# Designing a minibinder against a Chloroflexota M19 peptidase

The binder covers a surface of short helices and loops on peptidase M19 from Chloroflexota, where exposed leucines and prolines lie among charged side chains. Two helices of the 81-residue minibinder rest on this surface. All structures here are modeled, so every binding effect is a prediction rather than a measurement.

Target sequence: MHLIVDAHEDLAWNALTFGRDYSRSALATRQAERNSAAPLHNGNSLLGLPEYLLGHVAVVFGTLFVSPLHRKQGEWDALTYADVREAHRRYAGQLDYYDQLVDEHEQFTLIRGRSDLEAVLATWQGDDLAKRRVGLVPLMEGADGIREPKEAEWWMERGVRIVGLAWAATRYAGGTGEPGPLTSEGRRLLEVIADLGLILDLSHASDESFLEALERFEGTVLASHANPRARMQGTNYPERFLTDEMILRLAERGGVIGIVPFNRFLKAGWESSDGKQAVTLEAVAAMIDHVCQVTGSAAHVGIGSDFDGGFGVESAPAEIDTVADLQLIGPALRARGYSEKDVAGVLGQNWIELLRRGLPA

Starting binder: NKRIIIYLGEMVLIREKQIQILEFYILKVKKDGDNEENKTFIKNLEEDFESLKPKFEKVKKKLKKAIEEDEDEDEDEDEDE

The two are predicted to dock like this:
């Protein structure tokens, strides 16, 4: 089995919102939540340490995510911000969670640099379960927690390595459902991010912001979790998905695009009433294949699951019960004629190579 | 059909390897010590094993059916010629 790198998982938001304990198995979390509201709001959990180990999920981009107040979904969605001071505090709390997780559980470790990455990968070379470590790369989803561009250094020193300008629109960029250009502060933030050697995540950025950021930013770029728009015709949110031009231009920069195994992002018009059996991992392989055909290479696509990010197991493809089942993307690609080398790339090696370039020493 | 057989065949191989890994780790953790942390982790691994067993049997059954259907289609095509 190849190593998996998953470019987007919402561990901190779920732990702080629902009290989820990711040292448990996903199955234990489902049992503990049987009579709670958490599955009603976020679906049944896909994530747990045993399933990371079983699935060879060696590296996860662990998100810092906080919703702006105008996107609050109900009283249960308590982690929101109304201004930049509150955004900073809420996002810092997300990062504090990762510090606590690695302090309490030695099988989780933070990746802050290239040497940390290689140390994590080395623990997967043997068959000793106790030595294996899941590496966490902190990814800020939405940049409103950065109160001014220079403050990005404080976030880097705290362990942030990947910065996404938007989720919804921010002070810096247009976002999902809220299109717009980069702001003057957004352009300045890109300069600071580049100077600091931070990696830029263009997922959730609206078309105008995405394309201008690619033009201006000279550092390492990626799209942690965004599916091709060409396969999502008729969607209500077309700018959540990447055009073929955006895919090409990101790939020309050496970027990697994370494909999301979320049924709503695999089949336009899919609703939870259709059931998970209506979508298979063939649909995931088709999204991956589209990126490979557009770019002429299998080197620019990977996995960005978005697990447990506002949906659960009920909205994942038929074959997916836990994060360990991300391994089954391999068979789906093999069935399309992809080589084992290309499968290894898509499952993890493409992200590993990007991190080797983009992380500090 | 050939594409489906490749898919299911590769999935059988992944499931078989996952079962072997779980069996190995359960035995190894039991040997390393009988403390409460290991007991909890063994319980989690055993839950994954019990969940995985029927999935493995299901994919093996699907593969067998897909091979039989492909063989039946080839026989029907030969008879028409």
């Amino acid at each position: 089995m190849h190593l998996i790198v998953d470019a987007h998982e919402d561990l901190a938001w779920n732990a702080l919102t629902f009290g989820r304990d990711y040292s448990r198995s996903a199955l234990a979390t489902r049992q503990a939540e049987r009579n709670s509201a958490a599955p009603l709001h976020n679906g049944n959990s896909l994530l747990g340490l045993p399933e990371y180990l079983l699935g060879h999920v060696a590296v996860v981009f662990g998100t810092l995510f906080v919703s702006p107040l105008h996107r609050k979904q109900g009283e249960w969605d308590a982690l929101t911000y109304a201004d930049v001071r509150e955004a900073h505090r809420r996002y810092a709390g997300q990062l504090d969670y990762y510090d606590q997780l690695v302090d309490e559980h030695e099988q989780f470790t933070l990746i802050r640099g290239r040497s940390d990455l290689e140390a994590v990968l080395a623990t997967w070379q043997g068959d000793d379960l106790a030595k294996r470590r899941v590496g966490l790369v902190p990814l800020m989803e939405g940049a409103d927690g950065i109160r001014e561009p220079k403050e990005a250094e404080w976030w880097m020193e705290r362990g942030v390595r990947i910065v996404g300008l938007a989720w919804a629109a921010t002070r810096y960029a247009g976002g999902t459902g809220e299109p717009g250009p980069l702001t003057s502060e957004g352009r300045r933030l890109l300069e600071v991010i580049a100077d600091l050697g931070l990696i830029l995540d263009l997922s959730h950025a609206s078309d105008e912001s995405f394309l201008e950021a690619l033009e201006r930013f000279e550092g390492t770029v990626l799209a942690s979790h965004a599916n091709p728009r060409a396969r999502m015709q008729g969607t209500n949110y077309p700018e959540r998905f990447l055009t073929d031009e955006m895919i090409l231009r990101l790939a020309e920069r050496g970027g990697v695009i994370g494909i999301v195994p979320f049924n709503r992002f695999l089949k336009a018009g899919w609703e939870s009433s259709d059931g998970k059996q209506a979508v298979t991992l063939e649909a995931v392989a088709a999204m991956i294949d589209h990126v490979c055909q557009v770019t002429g290479s299998a080197a620019h696509v990977g996995i960005g699951s978005d697990f447990d990010g506002g949906f659960g197991v009920e909205s994942a493809p038929a074959e997916i019960d836990t994060v360990a089942d991300l391994q089954l993307i391999g068979p789906a690609l093999r069935a399309r004629g992809y080589s084992e080398k290309d499968v290894a790339g898509v499952l993890g090696q493409n992200w590993i190579e990007l991190l080797r370039r983009g992380l500090p020493a | 059909n050939k594409r489906i057989i490749i898919y299911l065949g590769e999935m059988v191989l992944i499931r078989e390897k996952q079962i072997q890994i779980l069996e190995f780790y359960i035995l190894k953790v039991k040997k390393d010590g009988d403390n409460e942390e290991n007991k909890t982790f063994i319980k989690n691994l055993e839950e994954d094993f019990e969940s995985l067993k029927p999935k493995f049997e299901k994919v093996k059954k699907k593969l067998k059916k897909a091979i039989e259907e492909d063989e039946d289609e080839d026989e029907d095509e030969d008879e028409d010629e």

Each round makes one or more substitutions in the best design so far and is compared with it. Substitutions always refer to the binder.

## The second helix and position 25 of the first

Round 1. What does S51D do in the second helix?

Result: Predicted binding is much weaker. The serine only grazes target L27 and D321, and with aspartate the model finds no reliable placement for the binder. A negative charge near target D321 may be costly in this setting, though that is only an inference.

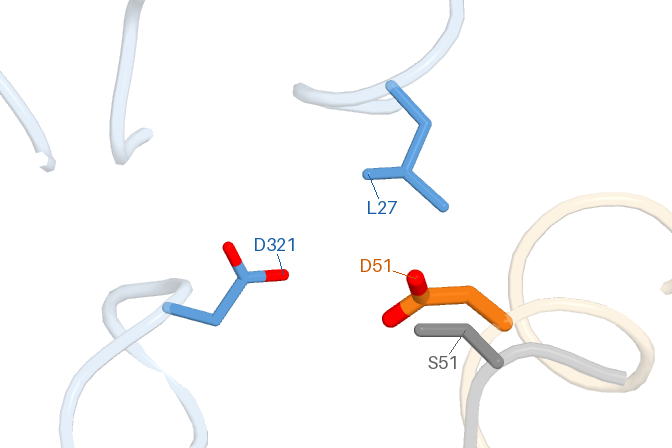
S51D beside target L27 and D321, with the old side chain in gray, the new one in orange and target residues in blue. Here and below, any dashes link polar atoms that lie close in one sampled model; the description keeps to bonds found in a majority of the models.

Round 2. How does F41Y fare in the same helix?

Result: The substitution greatly weakens predicted binding. The phenylalanine rests against target P50 and L53, while the tyrosine variant has no dependable pose. The added hydroxyl may be a poor match for these nonpolar neighbors.

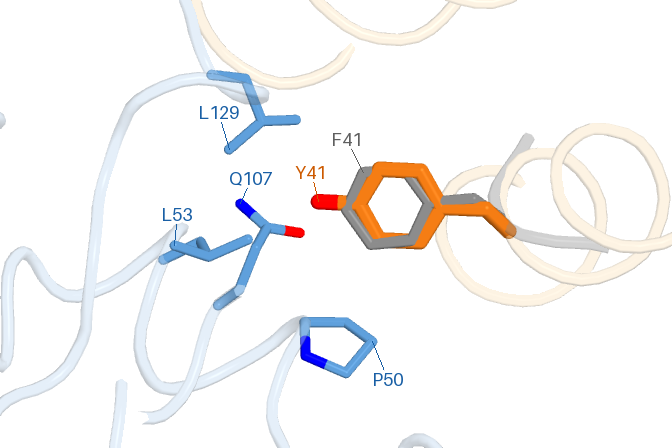
F41Y with target P50, L53, Q107 and L129.

Round 3. What follows from Y25R, late in the first helix?

Result: Predicted binding becomes far weaker. The tyrosine lies against target L129, and the arginine variant cannot be placed with confidence. A flexible, charged side chain probably covers a leucine less well than a flat ring does.

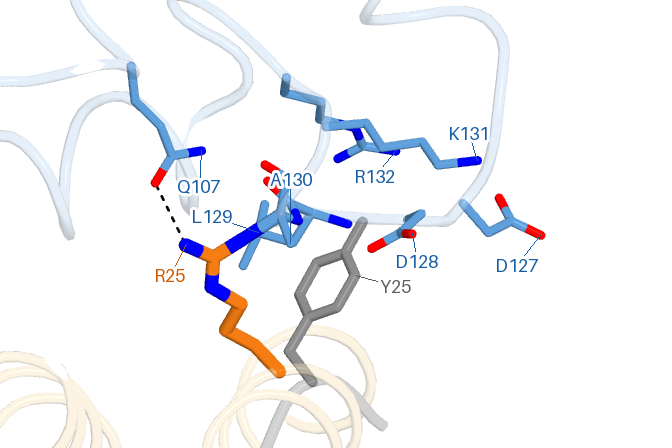
Y25R near target D128, L129, A130 and R132.

Round 4. What is the effect of N44R in the second helix?

Result: The variant is predicted to bind much more weakly. The asparagine sits against target S25, but with arginine the binder's position becomes uncertain. Target R24 is close by, so repulsion between positive charges is a plausible cause.

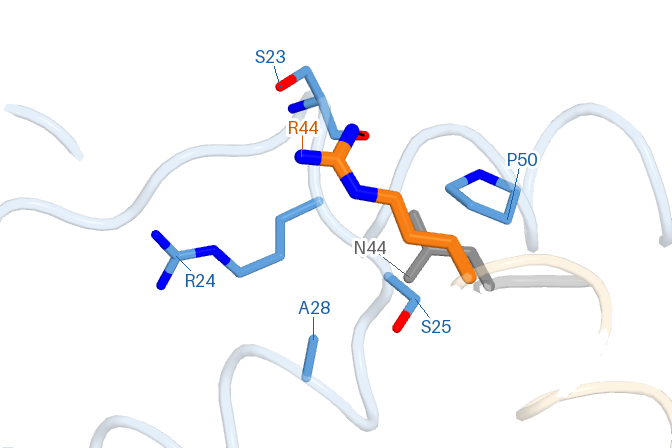
N44R with target R24, S25, A28 and P50.

Round 5. What happens one residue along, with L45N?

Result: Predicted binding is far weaker, and no trustworthy pose emerges. The leucine has no consistent contact with the target, so the contacts do not explain this. Asparagine favors helices less than leucine and might unsettle the binder itself.

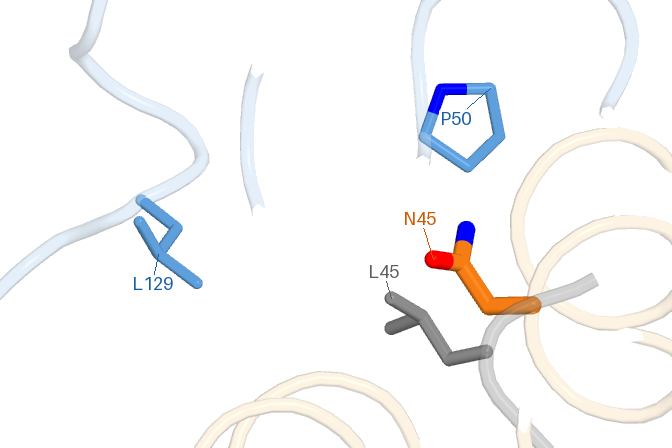
L45N with target P50 and L129.

Round 6. How does F41V compare with the original ring?

Result: Valine gives much weaker predicted binding and no convincing complex. Short and branched near the backbone, it may fit the helix poorly or fall short of target P50 and L53, which the phenylalanine reaches. With nothing adopted, the starting binder remains the best design so far.

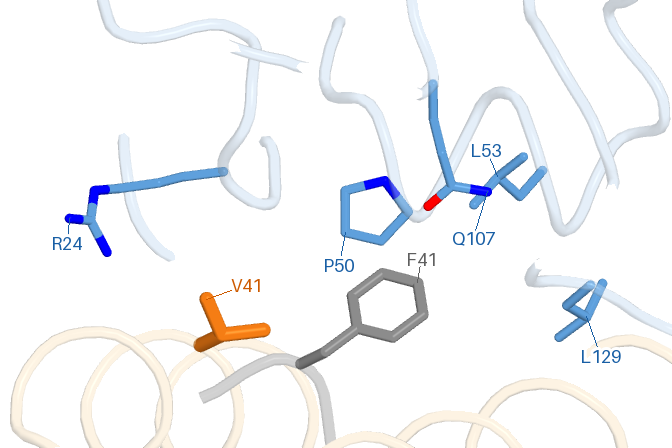
F41V with target R24, P50, L53 and L129.

## The first helix along target L328 and P331

Round 7. What do R3E, Y7W and Y25T do together?

Result: Predicted binding is much weaker, with no settled pose. Beforehand, binder R3 forms a salt bridge with target E282, binder Y7 hydrogen-bonds to target E319 and lies on P331 and A332, and binder Y25 covers target L129. The substitutions reverse a charge, enlarge one ring and remove another, and any of these could be responsible.

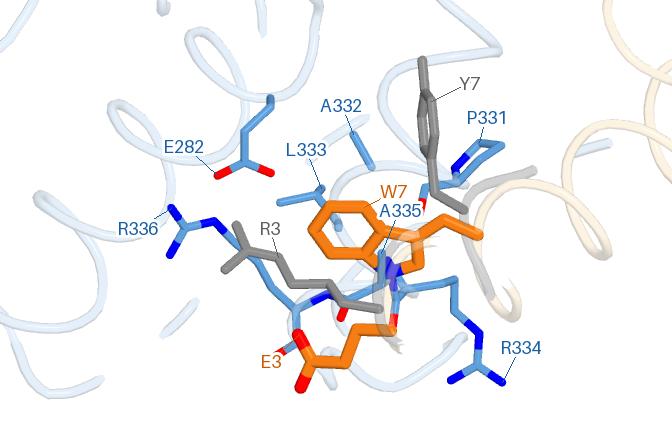
Y7W and R3E laid onto the earlier design's pose, near target E282, P331, A332, A335 and R336.

Round 8. What comes of combining Y7F, I14L and D48S?

Result: This set makes predicted binding far weaker and leaves the pose unresolved. Y7F removes the hydroxyl that bonds to target E319, and I14L reshapes a side chain nestled against target M1, L328 and P331. D48S removes a like charge beside target E51, which might be expected to help, but the individual effects cannot be separated.

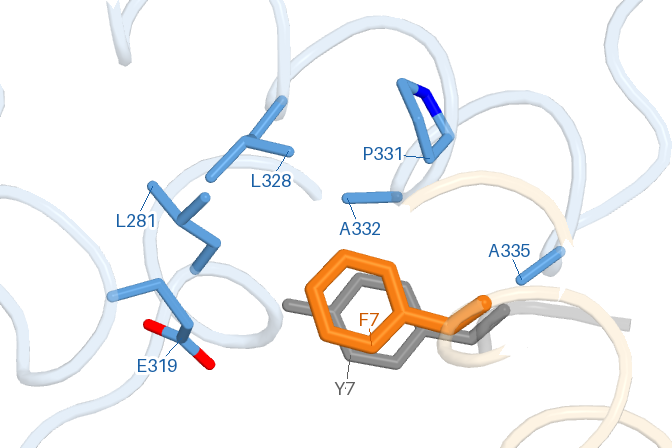
Y7F with target E319, L328, P331 and A332.

Round 9. How does the binder respond to M11E, I14L and R15Y?

Result: Much weaker binding is predicted, without a reliable placement. M11E puts a charge where methionine touches target L328, and R15Y gives up a salt bridge with target D325. I14L appears again, but never alone, so its share of the loss is unknown.

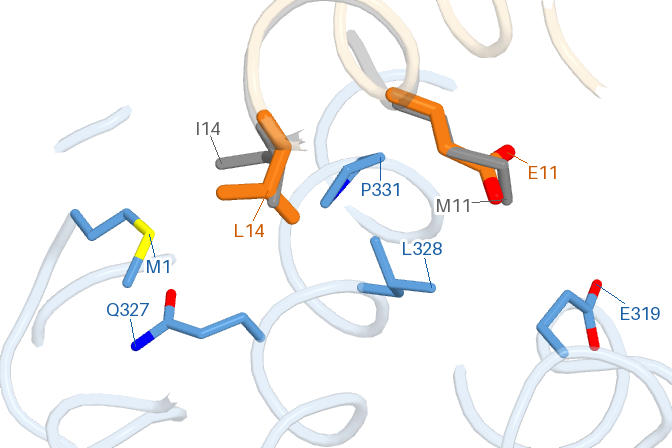
I14L and M11E laid onto the earlier design's pose, near target M1, Q327, L328 and P331.

Round 10. What does Q18L change?

Result: Predicted binding turns out far weaker. The glutamine lies against target M1 and L54, which look like suitable partners for leucine, yet the variant has no credible pose. The contacts offer no clear explanation.

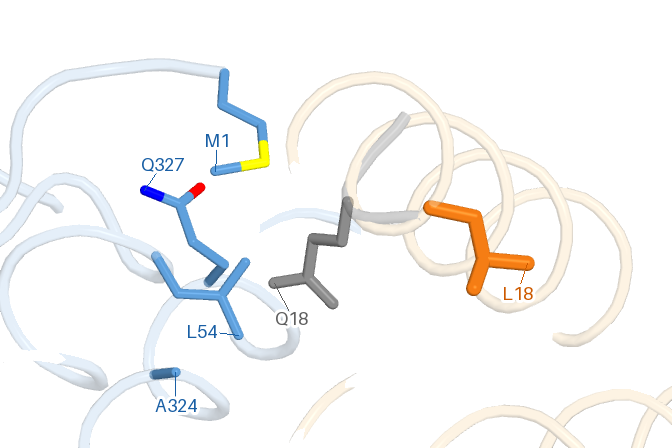
Q18L laid onto the earlier design's pose, with target M1, L54, A324 and Q327.

Round 11. And M11L on its own?

Result: Leucine leaves predicted binding much weaker and the pose in doubt. Unbranched methionine may adapt to target L328 in a way that leucine cannot. However, such varied substitutions have now erased the pose that the starting complex may simply be marginal, making each chemical explanation tentative. The starting binder is still the best design so far.

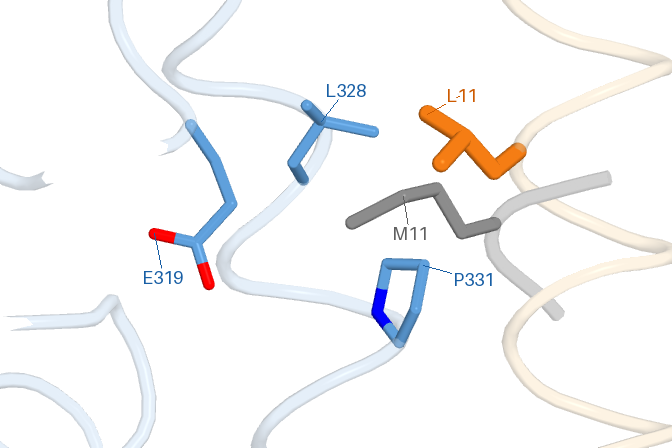
M11L with target E319, L328 and P331.

## The middle of the first helix

Round 12. What does I21E do?

Result: Predicted binding is much stronger. The isoleucine only brushes target H56, whereas glutamate hydrogen-bonds to it and forms a salt bridge with target R132. A carboxylate suits these partners and probably helps fix the helix in place.

Elsewhere, binder K28 gains a salt bridge with target D128, and binder N44 gains hydrogen bonds to the side chain and backbone of target S25. I21E is carried forward in the best design so far.

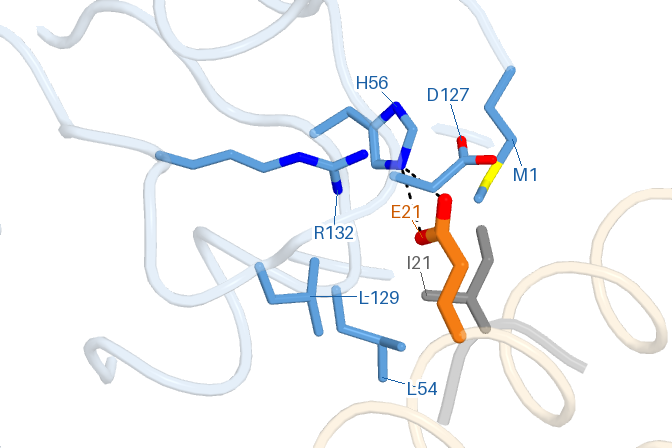
I21E with target L54, H56, L129 and R132.

## The second helix along target S25 and P50

Round 13. What happens with F41L?

Result: Predicted binding is about the same, and the substitution is not kept. The phenylalanine touches target P50, while leucine makes no lasting contact. Binder N44 loses its bond to the backbone of target S25 and binder L45 leaves target P50, but binder E10 gains contact with target R334.

The ring therefore seems dispensable here. Leucine may suit the position better than tyrosine or valine, or binder E21 may make the complex more tolerant than in rounds 2 and 6.

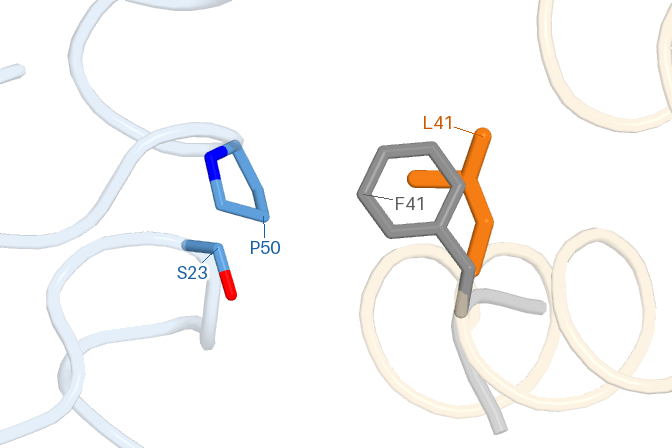
F41L with target S23 and P50.

Round 14. What is the combined effect of E10P, Y25V and D48I?

Result: The trio weakens predicted binding and is set aside. At binder position 10, proline keeps contact with target P331 and removes a like charge near target E340, but it tends to disrupt helices. At position 25, valine keeps target L129 and touches D128, while losing the tyrosine's contacts with target L53 and A130. At position 48, isoleucine trades a like charge near target E51 for contact with target S25 and P50.

Binder F41 and L45 both lose touch with target P50, and binder K28 comes near the like-charged target K131. The proline and the lost ring are reasonable suspects, but neither is isolated.

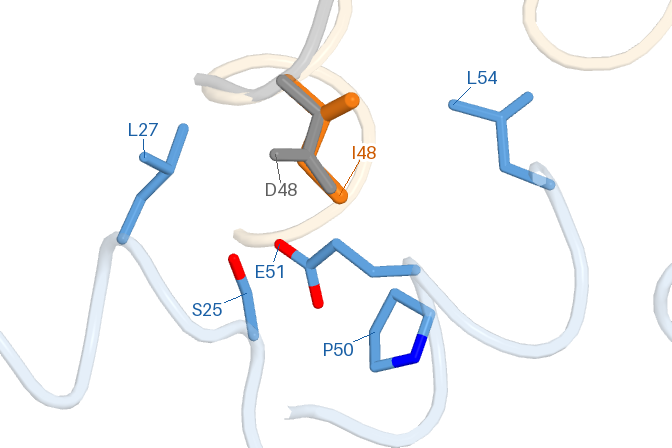
D48I with target S25, L27, P50, E51 and L54.

Round 15. How do N44D, E47L and S51D perform together?

Result: Binding is predicted to be stronger, and all three substitutions join the best design so far. At binder position 44, aspartate keeps the hydrogen bond to the backbone of target S25, loses the one to its side chain and adds a salt bridge with target R24. This fits the charge argument from round 4.

At position 47, glutamate hardly reaches target L27 and A28, whereas leucine settles against both and against target Q31. At position 51, aspartate now rests on target L27, despite the like charge of target D321. Elsewhere, binder F24 meets target L129 and binder Y25 bonds to that residue's backbone, while the salt bridge from binder K28 to target D128 is lost.

No single substitution can take the credit. S51D, so costly alone in round 1, may be helpful here or merely tolerated by a better-anchored binder.

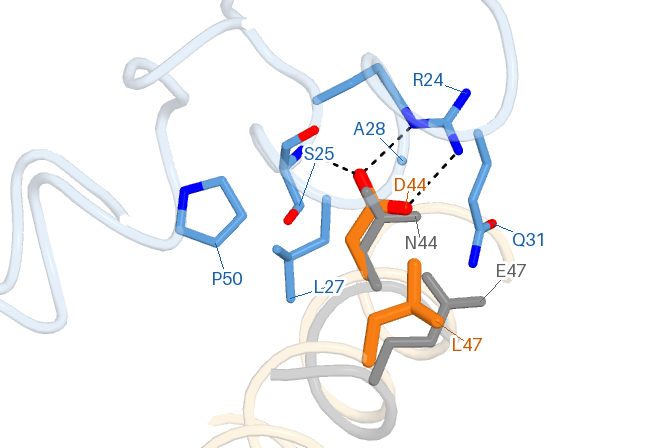
N44D and E47L with target R24, S25, L27, A28 and Q31.

Round 16. What does D48V do?

Result: Predicted binding is essentially unchanged, so the aspartate stays. It touches target E51 despite their shared charge, while valine only skims that residue and its neighbors. Binder L52 gains contact with target L54. Relief from repulsion may be offset by looser packing, or the position may matter little.

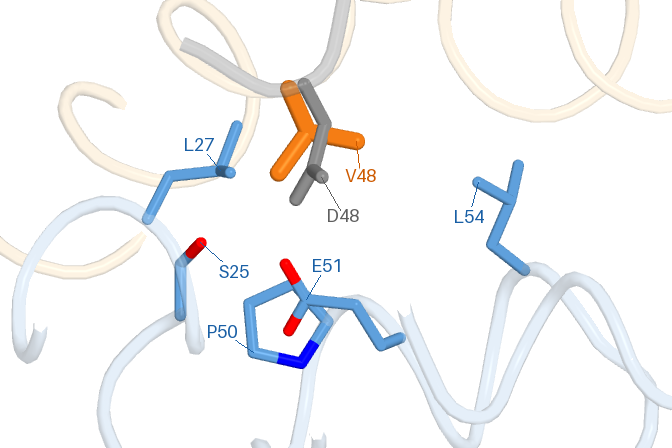
D48V with target S25, L27, P50, E51 and L54.

## The whole interface

The best design overall comes from round 15 and carries I21E, N44D, E47L and S51D. Its modeled interface is confident, and its predicted binding is much stronger than that of the starting binder.

Final binder: NKRIIIYLGEMVLIREKQIQELEFYILKVKKDGDNEENKTFIKDLELDFEDLKPKFEKVKKKLKKAIEEDEDEDEDEDEDE

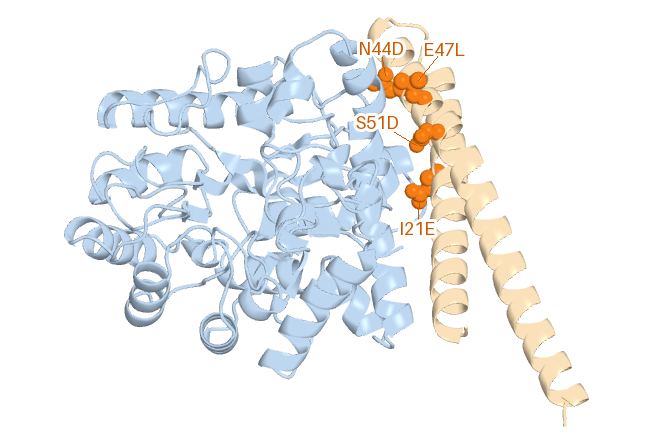
The final complex, with the target in pale blue, the binder in pale orange and side chains that differ from the start as orange spheres.

The predictions most clearly favor glutamate at binder position 21, facing target H56 and R132. On the second helix, they favor a combination that includes aspartate at 44 for target R24 and S25, and leucine at 47 for target L27, A28 and Q31.

Along the first helix, the favored design keeps nonpolar M11 and I14 on target L328 and P331, Q18 against target M1 and L54, and tyrosines at 7 and 25 that both pack and hydrogen-bond. Binder R15 and K55 supply positive partners for target D325 and D321. Of these residues, only M11, Q18 and Y25 are tested singly, all in the apparently fragile starting binder.

Once binder E21 is present, position 41 accepts leucine, and in the final design position 48 accepts valine, neither with a predicted gain. The predictions argue against arginine at 25 or 44, tyrosine or valine at 41, asparagine at 45 and leucine at 11 or 18, at least in the starting binder. They also suggest caution with proline inside the first helix, and support aspartate at 51 only alongside the other retained substitutions.